User: The target is a Pyridoxamine 5'-phosphate oxidase family protein from Actinomycetes, and the starting binder is an antibody Fv with one heavy and one light chain.
Target sequence: MQDERLTVIDPDECASLLRGSHLGRIALTDGDLPMILPVNFVVDDGDVVFRTSSGSLLAAAVAREPMAFEIDGIEARTRTGWSVLVRGHAQEVTDPAEVVRLEELELVPWAPGDRPHYIRVSAAQTSGRRITVPPVPSEYWG
Starting binder, VH then VL: VH: EVQLVESGGGLVQPGGSLRLSCAASGYTFTNYAHHWVRQAPGKGLEWVARVIPNPGRESYNQKFKGRFTLSVDNSKNTAYLQMNSLRAEDTAVYYCARHNLFWWGQGTLVTVSS VL: DIQMTQSPSSLSASVGDRVTITCRSSQSALGSSGYNMLHWYQQKPGKAPKLLIYTASNLQSGVPSRFSGSGSGTDFTLTISSLQPEDFATYFCSQSSSLGATFGQGTKVEIK

Predicted complex (target, then binder):
Amino acid sequence: MQDERLTVIDPDECASLLRGSHLGRIALTDGDLPMILPVNFVVDDGDVVFRTSSGSLLAAAVAREPMAFEIDGIEARTRTGWSVLVRGHAQEVTDPAEVVRLEELELVPWAPGDRPHYIRVSAAQTSGRRITVPPVPSEYWG
Amino acid sequence: EVQLVESGGGLVQPGGSLRLSCAASGYTFTNYAHHWVRQAPGKGLEWVARVIPNPGRESYNQKFKGRFTLSVDNSKNTAYLQMNSLRAEDTAVYYCARHNLFWWGQGTLVTVSS
Amino acid sequence: DIQMTQSPSSLSASVGDRVTITCRSSQSALGSSGYNMLHWYQQKPGKAPKLLIYTASNLQSGVPSRFSGSGSGTDFTLTISSLQPEDFATYFCSQSSSLGATFGQGTKVEIK
Repeated sequence: MQDERLTVIDPDECASLLRGSHLGRIALTDGDLPMILPVNFVVDDGDVVFRTSSGSLLAAAVAREPMAFEIDGIEARTRTGWSVLVRGHAQEVTDPAEVVRLEELELVPWAPGDRPHYIRVSAAQTSGRRITVPPVPSEYWG
Repeated sequence: EVQLVESGGGLVQPGGSLRLSCAASGYTFTNYAHHWVRQAPGKGLEWVARVIPNPGRESYNQKFKGRFTLSVDNSKNTAYLQMNSLRAEDTAVYYCARHNLFWWGQGTLVTVSS
Repeated sequence: DIQMTQSPSSLSASVGDRVTITCRSSQSALGSSGYNMLHWYQQKPGKAPKLLIYTASNLQSGVPSRFSGSGSGTDFTLTISSLQPEDFATYFCSQSSSLGATFGQGTKVEIK
């Protein structure tokens, strides 16, 4: 393991990576077991916003439960990559004026089916990590 | 407080060009779509274009296809409407408006005349 | 392309009258969120439009309660329950979607 290959991504770059992505993974507790689901999302005033149907995600948001949200990118050829993690509490967006504003921002679910509910995860903690290109070995020849 | 201030209107000859500006203040510019809407003298309202500043997606009324270009400068909280190949029928007051046309500026007059 | 038709194009009414204006859209205004993306505006001469009603029936803050909206899908109505002198204006409906916005042609309301 090489410590220089694993670096912390600063907050501004984390925000930039979040804004440049449109698919992530939301994690929550469903009963006493964890659940992870893919969601399309937008960043709104630093928070993560996504759409859902009735079910566990909506129930958790109505209860204002904690959620985690993650995005990443990898390059297998060079074995490099990055990840960004957002941790916060969920809530449903119910103000009609806010729903209208968020709909205009063109959050488009990729999965088929009706998803009329908007869920906001308030970003209490945001962190990111990056893995860079390995050093070239120099112990050749003598 | 939310403010939208249009500028850049004036008199221009047919075939000419003009760039309108919409300077925004009192809110986070990138959280909202911004629109241009025009109104010819004595006529109704006509939607021109909209931009969603993050990631920068634009939509246009097809009536203006190829003649009008909308852009944004997020560092200046400003939306722009570049109008080319202007015609007499483009004479109107041009309004800037924020998200779903909920907030409007005062408008700027564009007159296209010989 | 969405087309919006308002009726009537103009009307005259007395202070205290109930006034109704209709707006018909060529396509459903129902958005993916379940709200009708249909909004009503008032415009006085020389002024920018002012939002009255959003999502068909929600009254914008600061707008008098004599204004109300109803309808769904393609047919919508703006009602002024008791017309006041300051309500002399032109009224527009609009429909918004991910592809842009469309306005009705307007309804001019004249007092008396």
How does that start sit on the target?

Expert: I'll write H: and L: for the binder's chains, "target" for the other side, and number each chain sequentially. The structures and the binding effects alike are computed, judged by a model's view of the interface, not measured.

The heavy chain faces a charged stretch. H:Arg50 packs on target Glu104 and forms a salt bridge with target Glu106, as does H:Arg57. H:His35 and H:Asn100 hydrogen-bond to target Glu104, while H:Tyr32 and H:His99 pack on target Arg101. The light chain covers greasier ground: L:Tyr35 and L:Tyr54 pack on target Pro96, with target Val99 and Ala97 alongside. L:Ser32 and L:Ser33 hydrogen-bond to target Glu103.

User: Any binding penalty from H:N31Q / L:Y54S?

Expert: Yes, a predicted penalty. H:31, in CDR-H1, keeps its backbone hydrogen bond to target Arg101, and the glutamine adds one to target Asp44. L:54 is a framework position beside CDR-L2; its tyrosine packed on target Pro96 and Ala97, and the serine has no steady contact. A likely reason is that a small polar side chain cannot cover that nonpolar patch. The running best stays as it was.

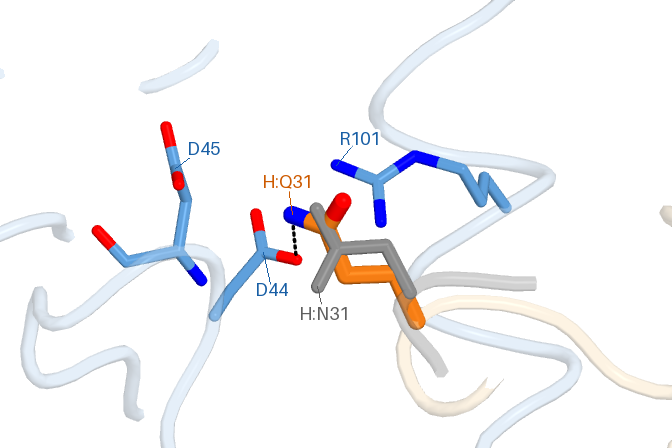
Close-up of H:N31Q, with the old side chain gray, the new one orange and target residues Asp44, Asp45 and Arg101 blue. Throughout, dashed lines are the polar contacts of just the one model drawn; the description keeps to bonds found in a majority of the models.

User: Suppose someone swapped in H:N31S / L:Y54R. Would that be an upgrade for binding?

Expert: No, a large predicted downgrade, so it is not kept. H:Ser31 preserves the backbone hydrogen bond to target Arg101. L:Arg54 merely grazes target Ala97, where tyrosine had packed on both Pro96 and Ala97. A charged side chain probably suits this nonpolar patch poorly, though the paired swaps can't be separated.

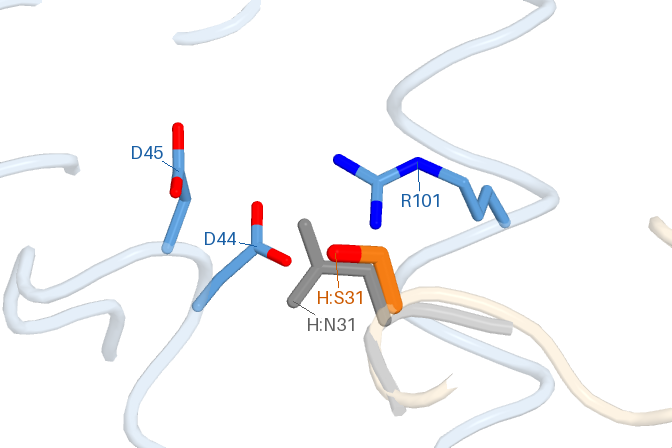
Close-up of H:N31S, with target residues Asp44, Asp45 and Arg101.

User: Sort H:R50K / L:Y54D into one of three bins: stronger binder, weaker binder, or no change.

Expert: Weaker binder, by a wide predicted margin; the running best is unchanged. H:Arg50, in CDR-H2, packed on target Glu104 and held a salt bridge with target Glu106, while L:Tyr54 had its usual nonpolar packing. The model places neither new side chain with confidence, so contacts can't explain the drop. Lysine keeps the positive charge, so loss of charge at H:50 is not the answer.

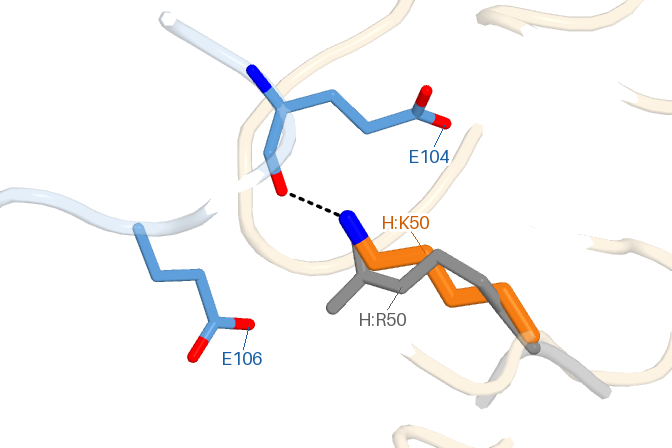
Close-up of H:R50K, with target residues Glu104 and Glu106.

User: Evaluate how H:N31W / L:S33W affects this binder compared with the running best.

Expert: It probably underperforms the reference, and badly, so neither tryptophan is kept. H:Asn31 offered a backbone hydrogen bond to target Arg101, and L:Ser33, in CDR-L1, a hydrogen bond to target Glu103. Neither tryptophan has a dependable modelled position. Sheer size may be the trouble, since both replace much smaller side chains.

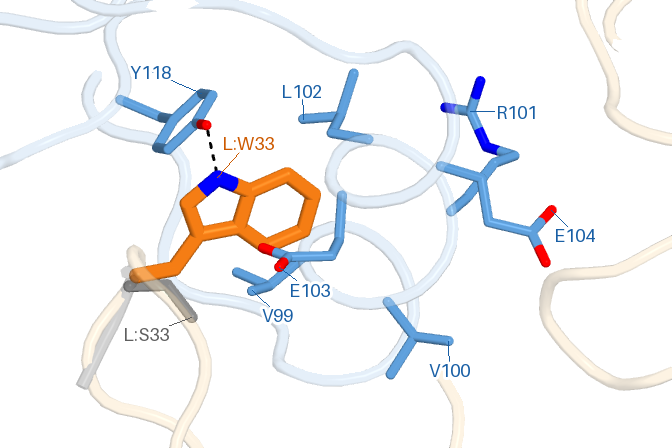
Close-up of L:S33W, with target residues including Val99, Glu103, Glu104 and Tyr118.

User: Claim: the H:H99R / L:G31N variant and the running best bind the target about equally. True or false?

Expert: False; the variant is predicted to bind worse, and it is dropped. H:His99, in CDR-H3, packed on target Arg101. H:Arg99 still does, and gains a salt bridge with target Glu98, but it puts like charge near Arg101, a plausible cost. In CDR-L1, L:Gly31 only brushed target Glu103; L:Asn31 packs on it and hydrogen-bonds to it. L:Ser33 also gains a hydrogen bond to the backbone of target Pro116. Against that, H:Asn31 loses its backbone bond to Arg101, and H:Asn100 loses its side-chain bonds to Glu104 and to the backbone of Val100.

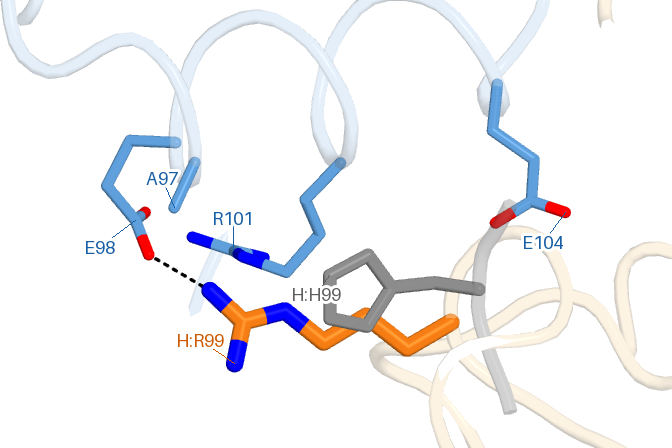
Close-up of H:H99R, with target residues Ala97, Glu98, Arg101 and Glu104.

User: In a hypothetical where the running best acquires L:S32N / L:Y54W, which direction would binding move?

Expert: Upward, most likely, so both swaps are carried forward. L:Ser32, in CDR-L1, hydrogen-bonded to target Arg51 and Glu103 through side chain and backbone. L:Asn32 packs on both but keeps only the backbone bond to Glu103. L:Trp54 packs on target Pro96 and Ala97, as tyrosine did, and adds Val100; L:Tyr35 now reaches Val100 too. H:Asn100 gives up its packing on Val100 and its side-chain bond to Glu104. The broader aromatic surface at L:54 may outweigh those losses, but the pair was only tried together.

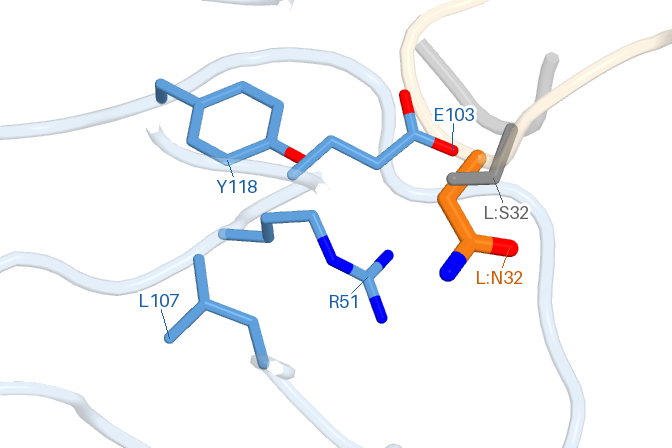
Close-up of L:S32N, with target residues Arg51, Glu103, Leu107 and Tyr118.

User: Any binding penalty from H:I52L / L:S33H on that new running best?

Expert: Yes, a predicted penalty, and neither is kept. H:Leu52, in CDR-H2, holds the isoleucine's packing on target Leu105 and adds Leu107. L:His33 keeps the side-chain hydrogen bond to target Glu103 and packs on Val99, but loses its backbone bond to Glu103. Nearby, L:Asn32 loses its backbone bond to Glu103 and its packing on Arg51, and L:Tyr35 lets go of Val100. The bulkier histidine may be disturbing its own loop.

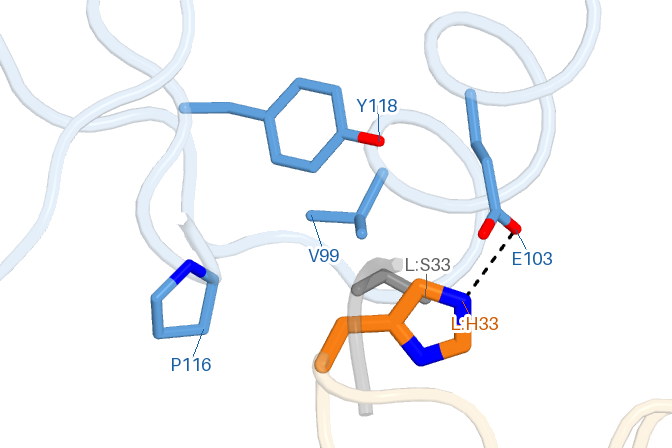
Close-up of L:S33H, with target residues Val99, Glu103, Pro116 and Tyr118.

User: Suppose someone swapped in H:A33K / H:N100R. Would that be an upgrade for binding?

Expert: No, a large predicted downgrade; the running best stands. H:Ala33, in CDR-H1, packed on target Glu104. H:Asn100, in CDR-H3, packed there too, with a backbone hydrogen bond to Glu104 and a side-chain bond to the backbone of Val100. Neither replacement is placed reliably. Positive charge near a glutamate sounds attractive, but these long side chains may simply be too big for the space.

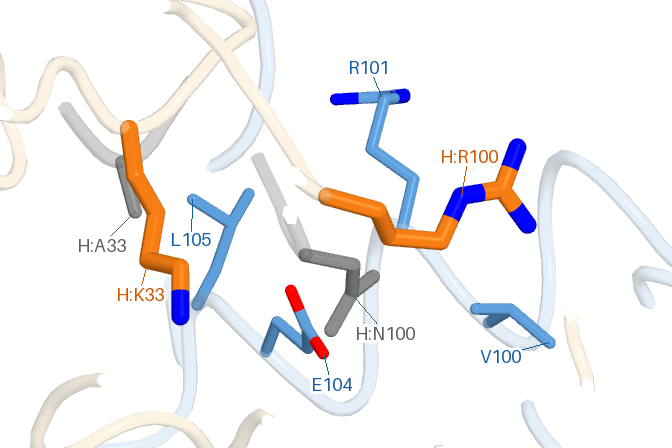
Close-up of H:N100R and H:A33K, with target residues Val100, Arg101, Glu104 and Leu105.

User: Sort H:N54E / L:N32Q into one of three bins: stronger binder, weaker binder, or no change.

Expert: No change, by prediction, so the running best keeps both asparagines. H:Glu54, in CDR-H2, still packs on target Arg19 and adds a salt bridge. L:Gln32 keeps its hold on target Arg51 and Glu103 and gains hydrogen bonds to Arg51 and to the backbone of Trp110, packing on Trp110, and a backbone-to-backbone bond with Gly113. H:Asn100 loses its packing on Glu104. The contacts don't explain why so many additions bring no predicted gain.

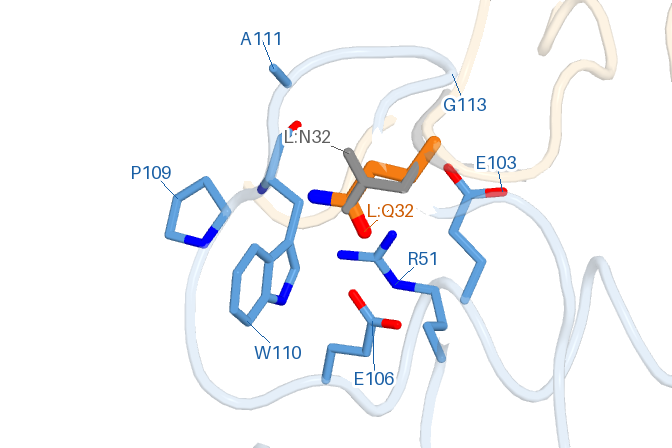
Close-up of L:N32Q, with target residues including Arg51, Glu103, Trp110 and Gly113.

User: Evaluate how H:R57H / L:G31L affects this binder compared with the running best.

Expert: It probably underperforms the reference by a lot, and is set aside. H:Arg57, in CDR-H2, has no steady contact in the running best, and H:His57 packs on target Leu107. L:Leu31 packs on target Glu103, which glycine only skimmed. Meanwhile L:Asn32 and L:Ser33 both lose backbone hydrogen bonds to Glu103, and L:Asn32 loses its packing on Arg51. A greasy leucine is perhaps a poor companion for a charged glutamate.

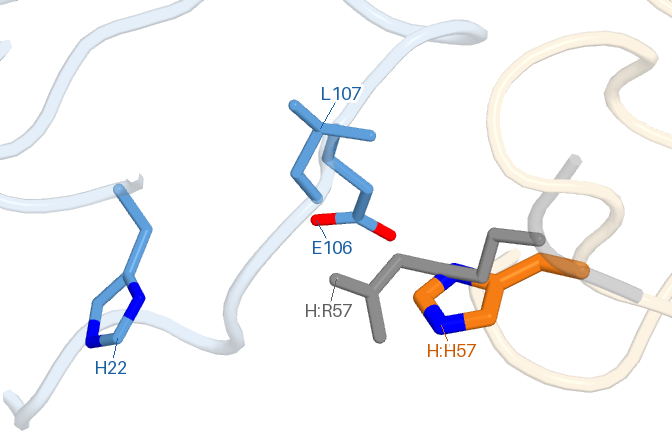
Close-up of H:R57H, with target residues His22, Glu106 and Leu107.

User: Claim: the H:N31T / L:S98P variant and the running best bind the target about equally. True or false?

Expert: False; the variant is predicted to bind better, and both swaps are carried forward. H:Asn31 hydrogen-bonded to target Asp45; H:Thr31 packs on it instead and keeps the backbone bond to Arg101. L:Ser98, in CDR-L3, barely met target Glu106, whereas L:Pro98 packs on Leu107, Val108, Pro109 and Trp110. H:Ile52 also picks up Leu107, and L:Asn32 gains hydrogen bonds to the backbones of Pro109 and Ala111. Proline's nonpolar surface plausibly suits that stretch, though threonine may contribute.

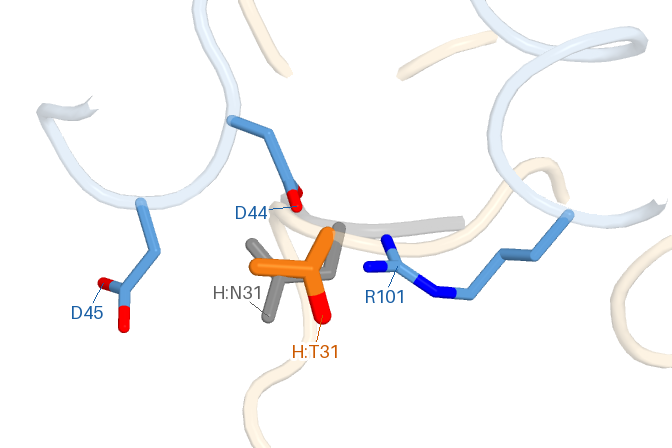
Close-up of H:N31T, with target residues Asp44, Asp45 and Arg101.

User: In a hypothetical where the running best acquires L:G31N / L:Q95W, which direction would binding move?

Expert: Downward, most likely, and far, so neither is kept. L:Asn31 again packs on and hydrogen-bonds to target Glu103. L:Gln95, in CDR-L3, touched target Trp110 lightly; L:Trp95 finds no steady contact. Packing is also lost between H:Thr31 and target Asp45, H:Ile52 and Leu107, and L:Leu30 and Pro112. The large tryptophan may be crowding the interface without finding a partner of its own.

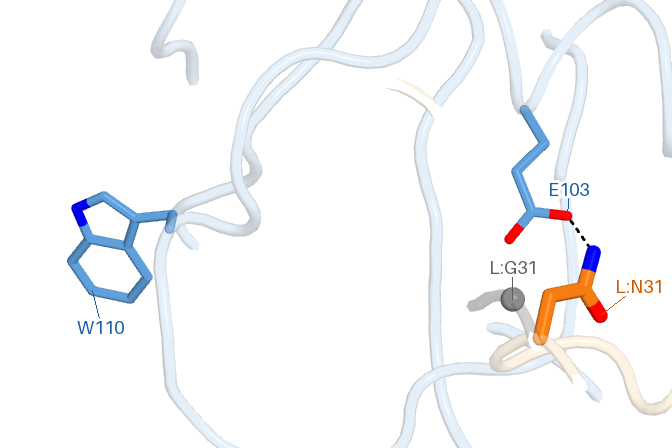
Close-up of L:G31N, with target residues Glu103 and Trp110.

User: Any binding penalty from H:H99N / L:S96L?

Expert: None; it's a predicted bonus, and both swaps are carried forward. H:His99 packed on target Arg101, while H:Asn99 only skims Arg101 and Glu104. L:Leu96, in CDR-L3, has light contact with Glu104 and Trp110, where serine had it with Trp110 alone. Elsewhere, H:Thr31 now packs on Arg101 rather than Asp45, H:Ile52 on Glu104 and L:Met37 on Glu103, while H:Asn54 loses a hydrogen bond to Arg19. The new side chains' own contacts don't account for the gain.

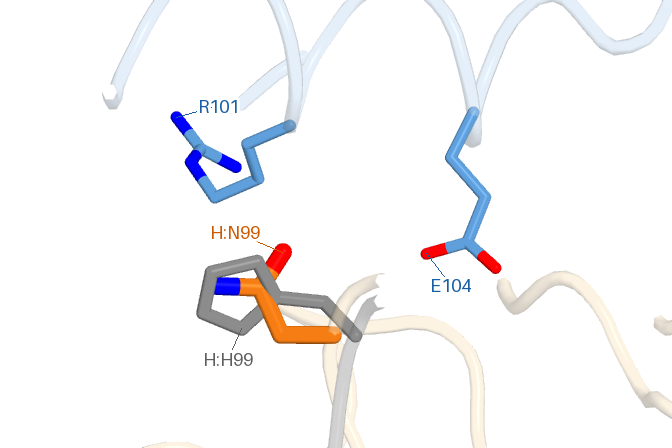
Close-up of H:H99N, with target residues Arg101 and Glu104.

User: Suppose someone swapped in L:S28G / L:T55Y. Would that be an upgrade for binding?

Expert: No, a predicted downgrade, so the running best holds. L:Gly28, in CDR-L1, loses serine's slight touch on target Trp110. L:Tyr55, in CDR-L2, packs on Val99 and Val100 and hydrogen-bonds to Glu103 and the backbone of Val100, far more than threonine managed. But H:Ile52 loses its packing on Glu104 and Leu107, and L:Asn32 its bond to the backbone of Pro109. The contacts, which include other gains, leave the decline unexplained.

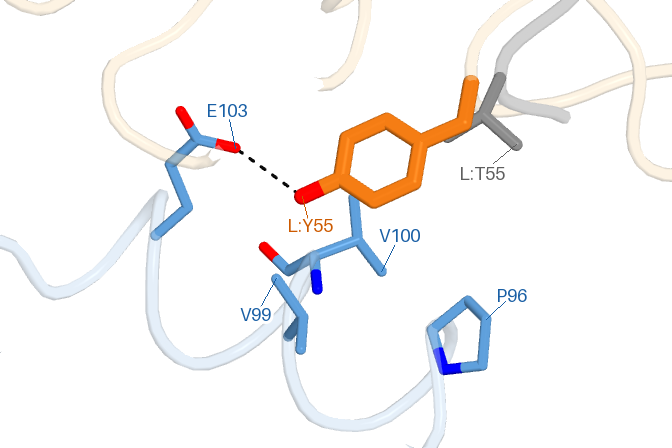
Close-up of L:T55Y, with target residues Pro96, Val99, Val100 and Glu103.

User: Sort L:G31D / L:L96D into one of three bins: stronger binder, weaker binder, or no change.

Expert: Weaker binder, by a large predicted margin; neither is kept. L:Asp31 packs on target Glu103 but sets like charge beside it, a probable cost. L:Asp96 has no steady contact, where leucine at least brushed Glu104 and Trp110. L:Asn32 and L:Ser33 gain hydrogen bonds to the backbones of Asp114 and Pro116. H:Thr31, however, loses its packing on Arg101, and H:Arg57 and H:Asn100 their bonds to the backbones of Glu106 and Val100.

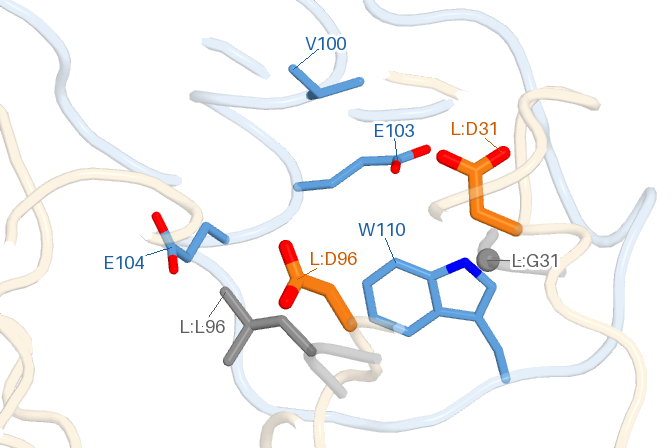
Close-up of L:G31D and L:L96D, with target residues Val100, Glu103, Glu104 and Trp110.

User: Which design is the overall best, then?

Expert: The one carrying H:N31T, H:H99N, L:S32N, L:Y54W, L:S96L and L:S98P, predicted to bind far better than the start.
Best design, VH then VL: VH: EVQLVESGGGLVQPGGSLRLSCAASGYTFTTYAHHWVRQAPGKGLEWVARVIPNPGRESYNQKFKGRFTLSVDNSKNTAYLQMNSLRAEDTAVYYCARNNLFWWGQGTLVTVSS VL: DIQMTQSPSSLSASVGDRVTITCRSSQSALGNSGYNMLHWYQQKPGKAPKLLIWTASNLQSGVPSRFSGSGSGTDFTLTISSLQPEDFATYFCSQLSPLGATFGQGTKVEIK

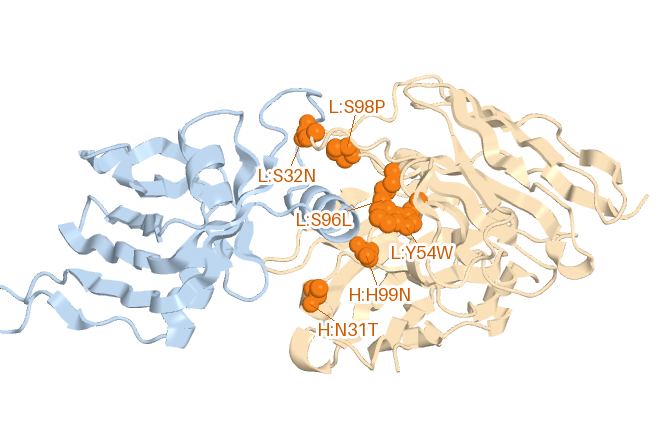
The whole final complex, target pale blue and binder pale orange, with the side chains that differ from the start as orange spheres.

User: What does this target want from a binder?

Expert: Every round paired two swaps, so these are leanings in the predictions, not isolated effects.

On the light chain, they favor a broad aromatic at L:54 against target Pro96, Ala97 and Val100: tryptophan came with a gain, while serine, arginine and aspartate all came with losses. They also favor nonpolar proline at L:98, against target Val108, Pro109 and Trp110. At L:96, leucine sat in a gain and aspartate in a large loss. L:32 suits a polar side chain, with asparagine and glutamine looking about equal. L:33 is best left as a small serine bonding to target Glu103, since tryptophan and histidine both fared worse. L:31 is best left as glycine: asparagine, leucine and aspartate all sat in losing pairs, even when they added contacts.

On the heavy chain, keep H:Arg50 facing target Glu104, and the compact H:Ala33 and H:Asn100 beside it. H:Ile52 adds nonpolar packing on Leu105 and Leu107. H:31 works through its backbone bond to target Arg101, and threonine is the favored side chain there. At H:99, avoid arginine, which faces target Arg101 with like charge; asparagine came with a gain.

Above all, avoid charge on the nonpolar patch, negative charge near target Glu103, and bulk where small side chains fit. And don't just count contacts: several variants gained them and were still predicted to bind no better, or worse.